# Side-chain replacements in a nanobody against catechol 2,3-dioxygenase

The target was catechol 2,3-dioxygenase from Gammaproteobacteria.

Target sequence: MNSNQMVQAVDHIGFAVSSLEEAIRFWTIGLGFTLERQSEMGGAFIFEVTGTADPKVRTAIVKGPDGSRVELLEYSQGDRHGVTPPTASAIGSAHLALRVQDMHAVLGRIEQAGWKARGTPQPIPAGPRKGTLVVYVTGPDNITLELMQANE

Starting nanobody, numbered sequentially along the chain: EVQLVESGGGVVQPGGSLRLSCAASGFSVSTYVLYWYRQAAGIERELIASIYPDGVIIYVDSVKGRFTISRDNSENTMYLQMNSLRAEDTGLYYCAATPLRKGEPPPGIYWGQGTLVTVSS

Co-folded model of the target and the binder:
Amino acid sequence: MNSNQMVQAVDHIGFAVSSLEEAIRFWTIGLGFTLERQSEMGGAFIFEVTGTADPKVRTAIVKGPDGSRVELLEYSQGDRHGVTPPTASAIGSAHLALRVQDMHAVLGRIEQAGWKARGTPQPIPAGPRKGTLVVYVTGPDNITLELMQANE
Amino acid sequence: EVQLVESGGGVVQPGGSLRLSCAASGFSVSTYVLYWYRQAAGIERELIASIYPDGVIIYVDSVKGRFTISRDNSENTMYLQMNSLRAEDTGLYYCAATPLRKGEPPPGIYWGQGTLVTVSS
């Protein structure tokens, strides 16, 4: 093990969601992830870790086929007002990219859950991933995913 | 007023089976997400399974194959069939419920009082 290594691994990505139950259903039934764990926390711990006072935060971990983890968090007092989805160019915005086997099948499936494409699938025009189809999709909680289908 | 009452707990030998029931009142079981949780001594409650209003069932990975959640809308009751029970399944079993669509602020989870399952020889 290199003694100078500051970061050991990417552990997970977290999303604040309006409904833990709807999010779990989307990631498991919709996208084929598996539910690994569900728990809750709050109070002083949440404030000391996040800077956000919340008495109860319900969380879940869903795991993709490669073992990658997504954390879903429902804050009991989180901002639940509708907000305009951020543009892709908004400074500080983020997205999670998922490799998919059939772009059109996935797009059709997630549309039923309120996820909408921001554009149309297009091949990457150059570079080591040339030909990979990509498109951004935005969900009900203004979460942005990128869907990627490899060329072949 | 939302109430959840578990029953069916008891003492069983390893390899045995139990069927737990959760009778609901104050809401229709067909409109809420329903859960089974368990709690061993000294450990936080852990989710086992959930059933959604449209009948979709989600299990945590660790219990797939041995436990089956089900719901009877006409009796307003949820069940947990537990097979091939092991000593580590000993604990207090809770049913729980929350609406699928939530207002502001979201309601928390409504809990039952629990039913004890003991797996010992």
């Amino acid at each position: 093990m290199n003694s100078n290594q500051m970061v050991q691994a990417v552990d997970h990505i977290g999303f604040a969601v309006s409904s833990l139950e709807e999010a779990i259903r989307f990631w498991t039934i919709g996208l084929g992830f598996t539910l690994e764990r569900q728990s809750e926390m709050g109070g002083a711990f949440i404030f000391e870790v996040t800077g956000t006072a919340d008495p109860k935060v319900r969380t879940a971990i869903v795991k993709g086929p490669d073992g990658s983890r997504v954390e879903l968090l429902e804050y009991s007092q989180g901002d639940r007002h509708g907000v305009t989805p951020p543009t892709a160019s908004a400074i500080g915005s983020a997205h999670l990219a998922l490799r998919v086997q059939d772009m059109h099948a996935v797009l059709g499936r997630i549309e039923q859950a309120g996820w909408k494409a921001r554009g149309t699938p297009q091949p990457i025009p150059a570079g080591p991933r040339k030909g990979t189809l990509v498109v951004y999709v935005t969900g009900p909680d203004n979460i942005t995913l990128e869907l990627m289908q490899a060329n072949e | 007023e939302v109430q959840l009452v578990e029953s069916g707990g008891g003492v069983v030998q390893p390899g045995g089976s139990l069927r737990l029931s959760c009778a609901a009142s104050g809401f229709s079981v067909s409109t809420y997400v329903l859960y089974w949780y368990r709690q061993a001594a000294g450990i936080e409650r852990e989710l086992i399974a959930s059933i959604y209003p449209d009948g979709v069932i989600i299990y945590v990975d660790s219990v797939k194959g041995r436990f089956t959640i089900s719901r009877d809308n006409s009796e307003n009751t949820m069940y947990l069939q537990m097979n091939s029970l092991r000593a580590e399944d000993t604990g207090l079993y809770y049913c729980a419920a929350t609406p699928l669509r939530k207002g502001e602020p979201p309601p928390g989870i409504y809990w039952g009082q629990g039913t004890l399952v003991t797996v010992s020889s």

All structures and binding effects are a prediction model's presumably reasonable estimates, and none was measured.

## Tyr52→Trp and Thr98→Arg

In the starting design, the first incumbent, CDR2 residue Tyr52 lay against target Glu21 and Arg25 and hydrogen-bonded to the Glu21 backbone. Thr98 in CDR3 also touched that glutamate. The variant was predicted to bind far more weakly. It had no reliable placement on the target, and the effects of the two larger side chains could not be separated.

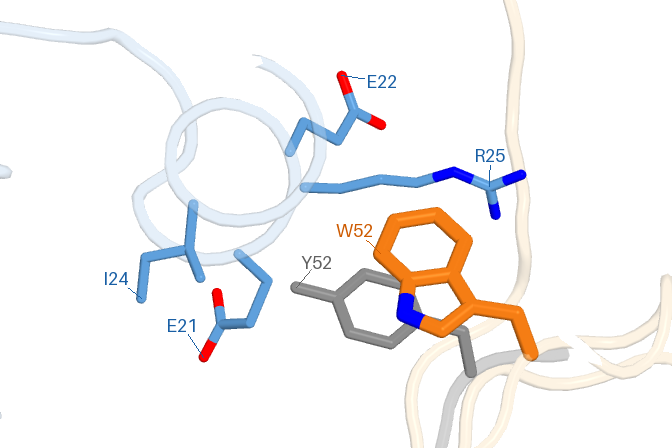
Tyr52→Trp (old side chain gray, new orange) with target Glu21, Glu22, Ile24 and Arg25 (blue). These views use one predicted model apiece and draw its polar contacts as dashes; some don't hold up in repeat predictions, and the text doesn't count them.

## Ile109→Trp

Ile109 in CDR3 rested against target Arg58. Computed binding fell sharply with tryptophan. No convincing complex emerged, perhaps because the indole ring did not fit the space isoleucine had occupied.

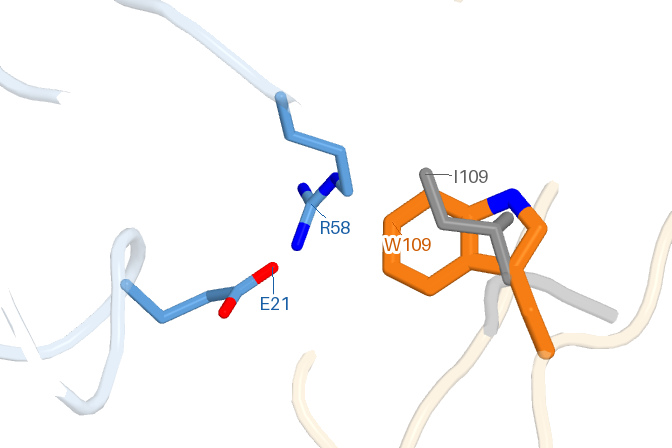
Ile109→Trp with target Glu21 and Arg58.

## Leu100→Phe

CDR3 residue Leu100 contacted Glu22 on a target helix. Phenylalanine made predicted binding much weaker. The binding mode became uncertain, and a rigid ring may have suited this surface less well than a smaller aliphatic group.

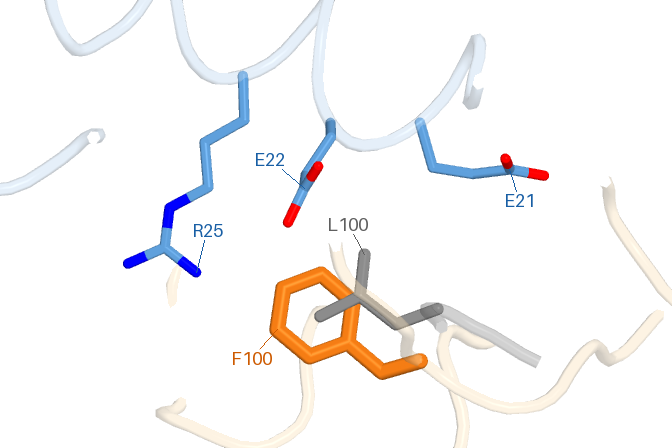
Leu100→Phe with target Glu21, Glu22 and Arg25.

## Tyr35→Trp and Ile58→Thr

Tyr35 in CDR1 hydrogen-bonded to target Glu21 and Arg58, while Ile58 in CDR2 lay against target Ile29 and Leu35. Computed binding went down steeply, leaving no dependable structure. Loss of the tyrosine hydroxyl or of nonpolar surface at binder position 58 could have been responsible.

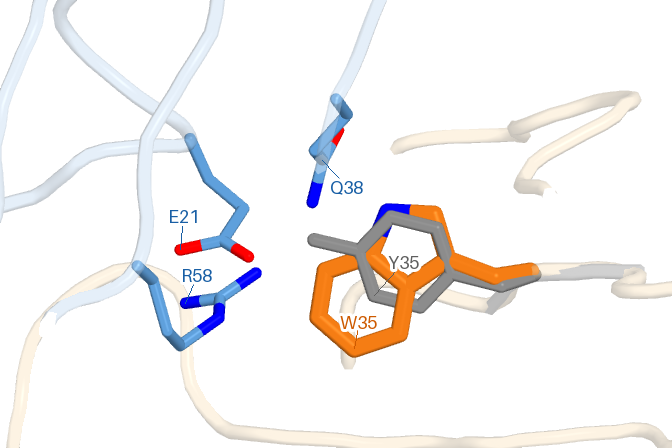
Tyr35→Trp, superimposed on the incumbent's pose, with target Glu21, Gln38 and Arg58.

## Asp54→Ala

Asp54 in CDR2 formed a salt bridge with target Arg25. The alanine variant was expected to bind far more weakly and could not be placed with confidence. Alanine cannot pair with arginine, so the charge pair was probably an important anchor.

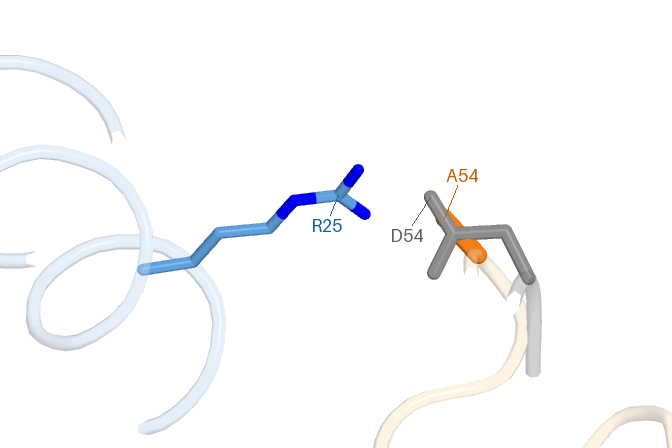
Asp54→Ala, superimposed on the incumbent's pose, with target Arg25.

## Val56→Gln and Leu100→Tyr

Val56 in CDR2 touched target Ile29, and binder Leu100 touched target Glu22. Together, the replacements greatly lowered computed binding. The interface was unresolved. An aromatic ring at position 100 may again have been unsuitable, although a polar glutamine facing isoleucine could also have contributed.

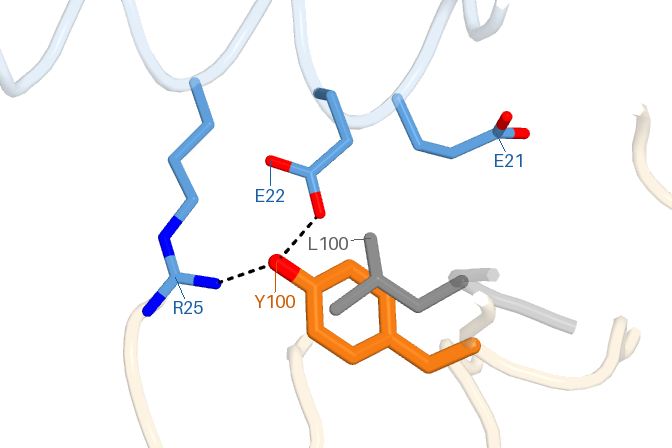
Leu100→Tyr with target Glu21, Glu22 and Arg25.

## Thr98→Arg

Binder Thr98, which lay against target Glu21, was now replaced alone. This variant was predicted to bind more tightly and became the incumbent.

Arg98 formed salt bridges with target Glu21 and Glu74, which apparently outweighed its closeness to the positive target Arg58. Binder Lys102 gave up its bridge to Glu21 and its own proximity to Arg58, and binder Tyr35 lost its hydrogen bond to that arginine. The comparison implicated Trp52 in the first variant's decline.

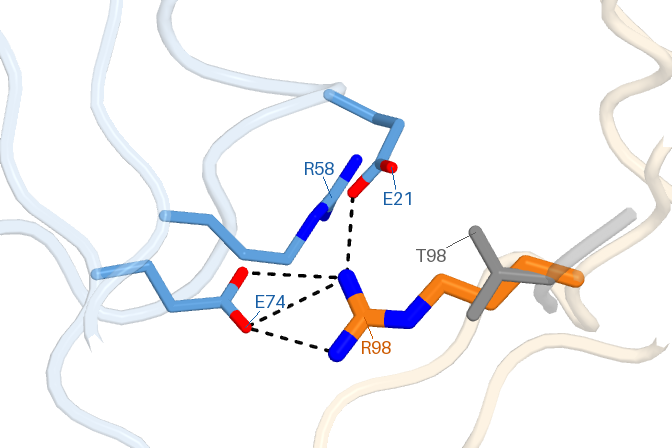
Thr98→Arg with target Glu21, Arg58 and Glu74.

## Ile109→Leu

Binder Ile109 still contacted target Arg58. With its isomer leucine, computed binding dropped a long way, and no trustworthy pose remained. Taken with the tryptophan result, this suggested that isoleucine's β-branched shape mattered beyond its hydrophobicity.

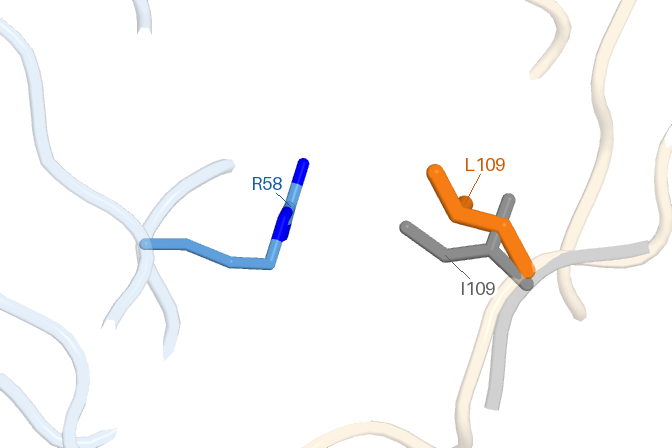
Ile109→Leu, superimposed on the incumbent's pose, with target Arg58.

## Tyr59→Leu and Leu100→Phe

Tyr59 in CDR2 only grazed target Leu35, whereas binder Leu100 rested on target Glu22. Much weaker binding was predicted for the pair, without a well-defined complex. Phe100 had already been damaging alone, so the result said little about Leu59.

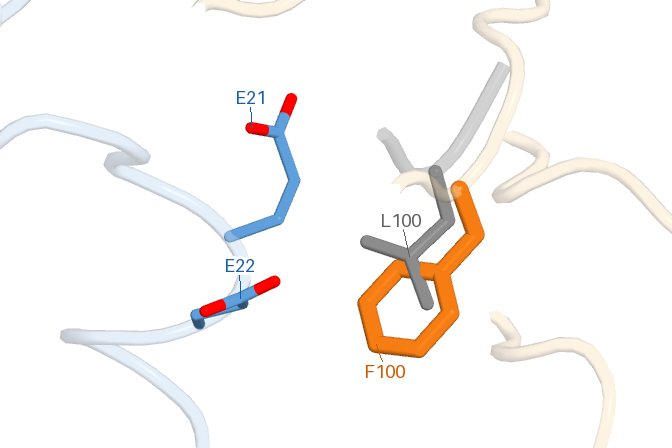
Leu100→Phe with target Glu21 and Glu22.

## Tyr52→Trp and Val56→Asp

Binder Tyr52 lay against target Glu21 and Arg25, bonding to the former's backbone, and binder Val56 contacted target Arg25 and Ile29. Computed binding fell far below the incumbent's.

Trp52 reached target Glu22 but lacked the backbone hydrogen bond. Asp56 formed a salt bridge with target Arg25, and binder Asp61 gained a hydrogen bond to target Thr34. However, binder Tyr35 and Tyr37 lost their hydrogen bonds to target Glu21 and Gln38, respectively, and binder Val33 left Glu21. These losses, or a carboxylate against target Ile29, may have outweighed the gains.

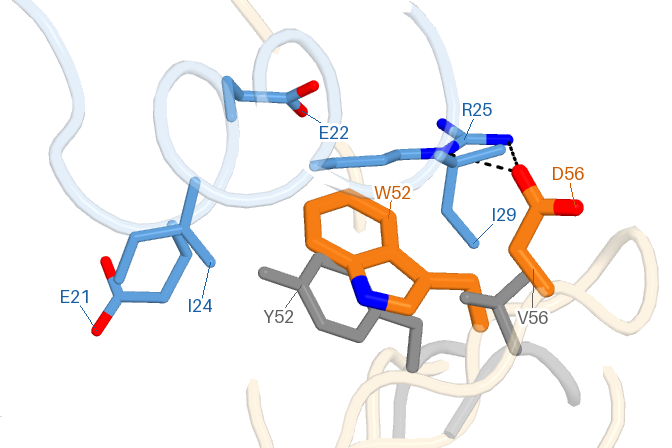
Tyr52→Trp and Val56→Asp with target Glu21, Glu22, Ile24, Arg25 and Ile29.

## Pro99→Leu and Pro107→Gly

Neither of these CDR3 prolines made a lasting contact with the target. Computed binding went up, and both replacements were carried forward.

The new residues did not engage the target steadily either. Binder Tyr37 gained a hydrogen bond to target Arg58, and binder Pro106 shifted from target Ser76 to Ser19. Because proline restricts the backbone, the loop may have been freed to settle better, but neither replacement could be credited individually.

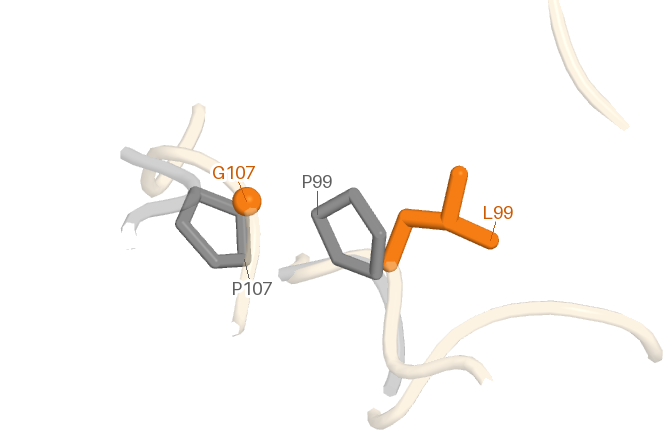
Pro99→Leu and Pro107→Gly, with no target residue near enough to draw.

## Arg98→Thr

Binder Arg98, paired with target Glu21 and Glu74, was returned to threonine. The reversion was predicted to bind much more weakly. Thr98 scarcely reached Glu21, binder Tyr37 lost contacts with target Gln38 and Arg58, and binder Pro106 moved from target Ser19 to Glu74. The altered loop apparently still depended on the arginine.

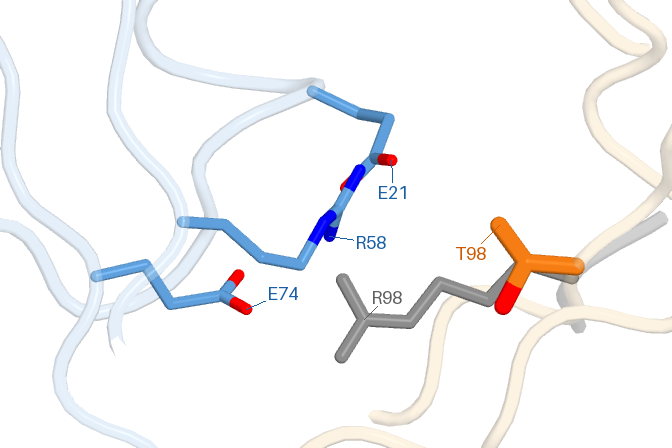
Arg98→Thr with target Glu21, Arg58 and Glu74.

## Arg98→His

Histidine next replaced the same salt-bridging binder arginine. Computed binding declined greatly. His98 touched and hydrogen-bonded to target Glu21 but formed no salt bridge, while binder Tyr37 and Pro106 lost the same contacts as with threonine. Histidine, shorter and mostly neutral, probably lacked the necessary reach and charge.

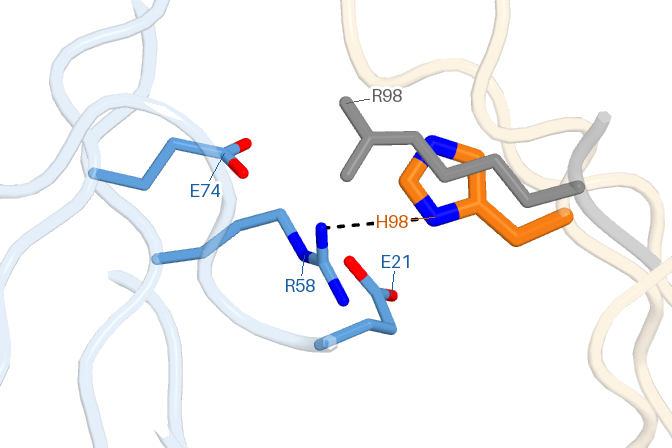
Arg98→His with target Glu21, Arg58 and Glu74.

## Tyr35→Gln and Tyr52→Trp

Both binder tyrosines touched and hydrogen-bonded to target Glu21, and Tyr52 also contacted target Arg25. Tighter binding was predicted, making this variant the incumbent.

Gln35 kept a hydrogen bond to Glu21, while Trp52 lost the backbone bond but spread across target Glu21, Glu22 and Arg25. Binder Asp61 gained packing against target Leu35 and Glu36. Binder Arg98 settled against Glu21 but lost its bridge to target Glu74, and binder Tyr37 lost contacts with target Gln38 and Arg58.

Trp52 had previously fared poorly alongside Tyr35, so the smaller glutamine may have helped accommodate it. This remained an inference, since Gln35 was never tested alone and CDR3 had also changed in the meantime.

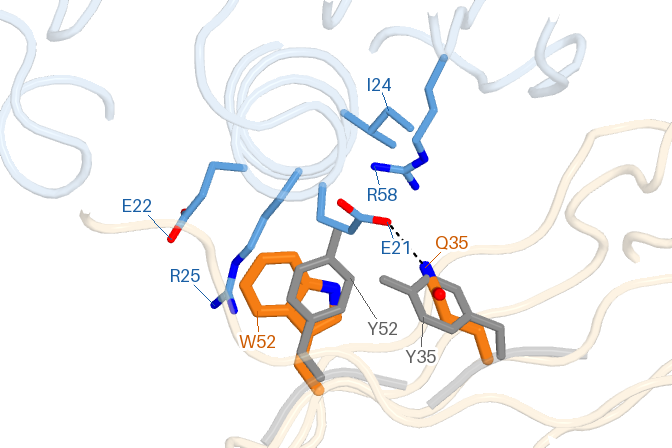
Tyr35→Gln and Tyr52→Trp with target Glu21, Glu22, Ile24, Arg25 and Arg58.

## Asp54→Asn and Arg98→Tyr

Binder Asp54 and Arg98 formed salt bridges with target Arg25 and Glu21, respectively. Neutralizing both sent computed binding down sharply. No reliable complex was obtained, in keeping with the earlier results of removing either charge alone.

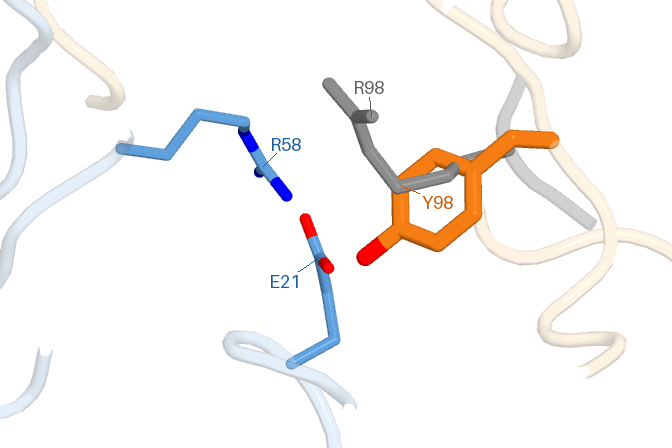
Arg98→Tyr, superimposed on the incumbent's pose, with target Glu21 and Arg58.

## Trp52→Gln and Leu100→Asn

Binder Trp52 covered target Glu21, Glu22 and Arg25, and binder Leu100 now rested on Glu21. The variant was expected to bind far more weakly, and its orientation was uncertain. Either amide may have offered too little nonpolar surface to the target helix.

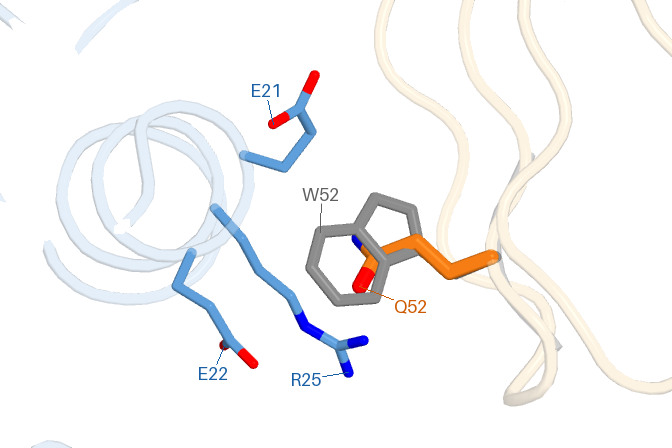
Trp52→Gln, superimposed on the incumbent's pose, with target Glu21, Glu22 and Arg25.

## Trp52→Lys

Lysine replaced the binder tryptophan lying across target Glu21, Glu22 and Arg25. A large drop in computed binding followed, with no credible pose. Despite the nearby glutamates, a flexible cation probably could not stand in for the broad ring, and Arg25 may have repelled it.

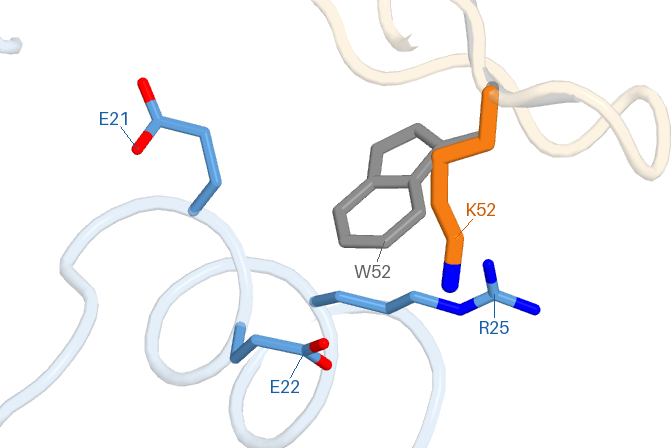
Trp52→Lys, superimposed on the incumbent's pose, with target Glu21, Glu22 and Arg25.

## Final design and target preferences

The best design combined Tyr35→Gln, Tyr52→Trp, Thr98→Arg, Pro99→Leu and Pro107→Gly. Its complex was confidently modelled, and it was predicted to bind far more tightly than the starting nanobody.

Final sequence: EVQLVESGGGVVQPGGSLRLSCAASGFSVSTYVLQWYRQAAGIERELIASIWPDGVIIYVDSVKGRFTISRDNSENTMYLQMNSLRAEDTGLYYCAARLLRKGEPPGGIYWGQGTLVTVSS

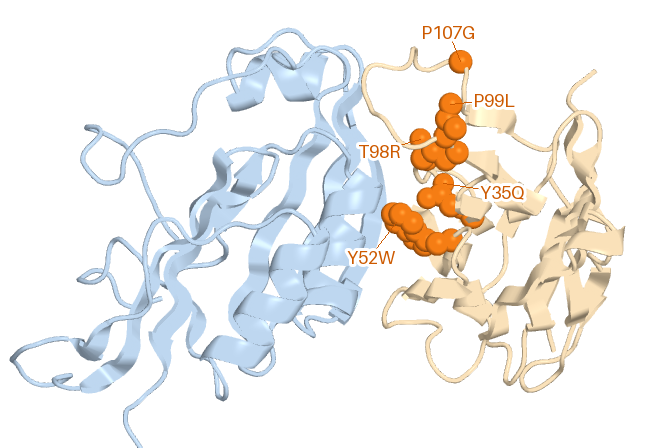
The final complex, with the target pale blue, the binder pale orange and side chains differing from the start as orange spheres.

The predictions favored a binder that matched the charges on the target helix, with arginine at position 98 facing target Glu21 and aspartate at 54 facing target Arg25. They also favored a hydrogen-bond donor to Glu21 at position 35 and an aromatic ring at 52, with tryptophan preferred only in the variant that also carried Gln35 and the altered CDR3.

Aliphatic binder residues supplied further packing: Val56 and Ile58 around target Arg25 and Ile29, Val60 on target Leu35, and Leu100 on target Glu21. Framework Leu47 and Asp61, never varied, made backbone hydrogen bonds with target strand residues Gln38 and Leu35.

In CDR3, the predictions favored replacing Pro99 and Pro107 together and keeping Ile109, although it was absent from the final contacts. They disfavored removing the charge at binder position 54 or 98, placing an aromatic ring at 100, and exchanging the ring at 52 for a flexible polar side chain.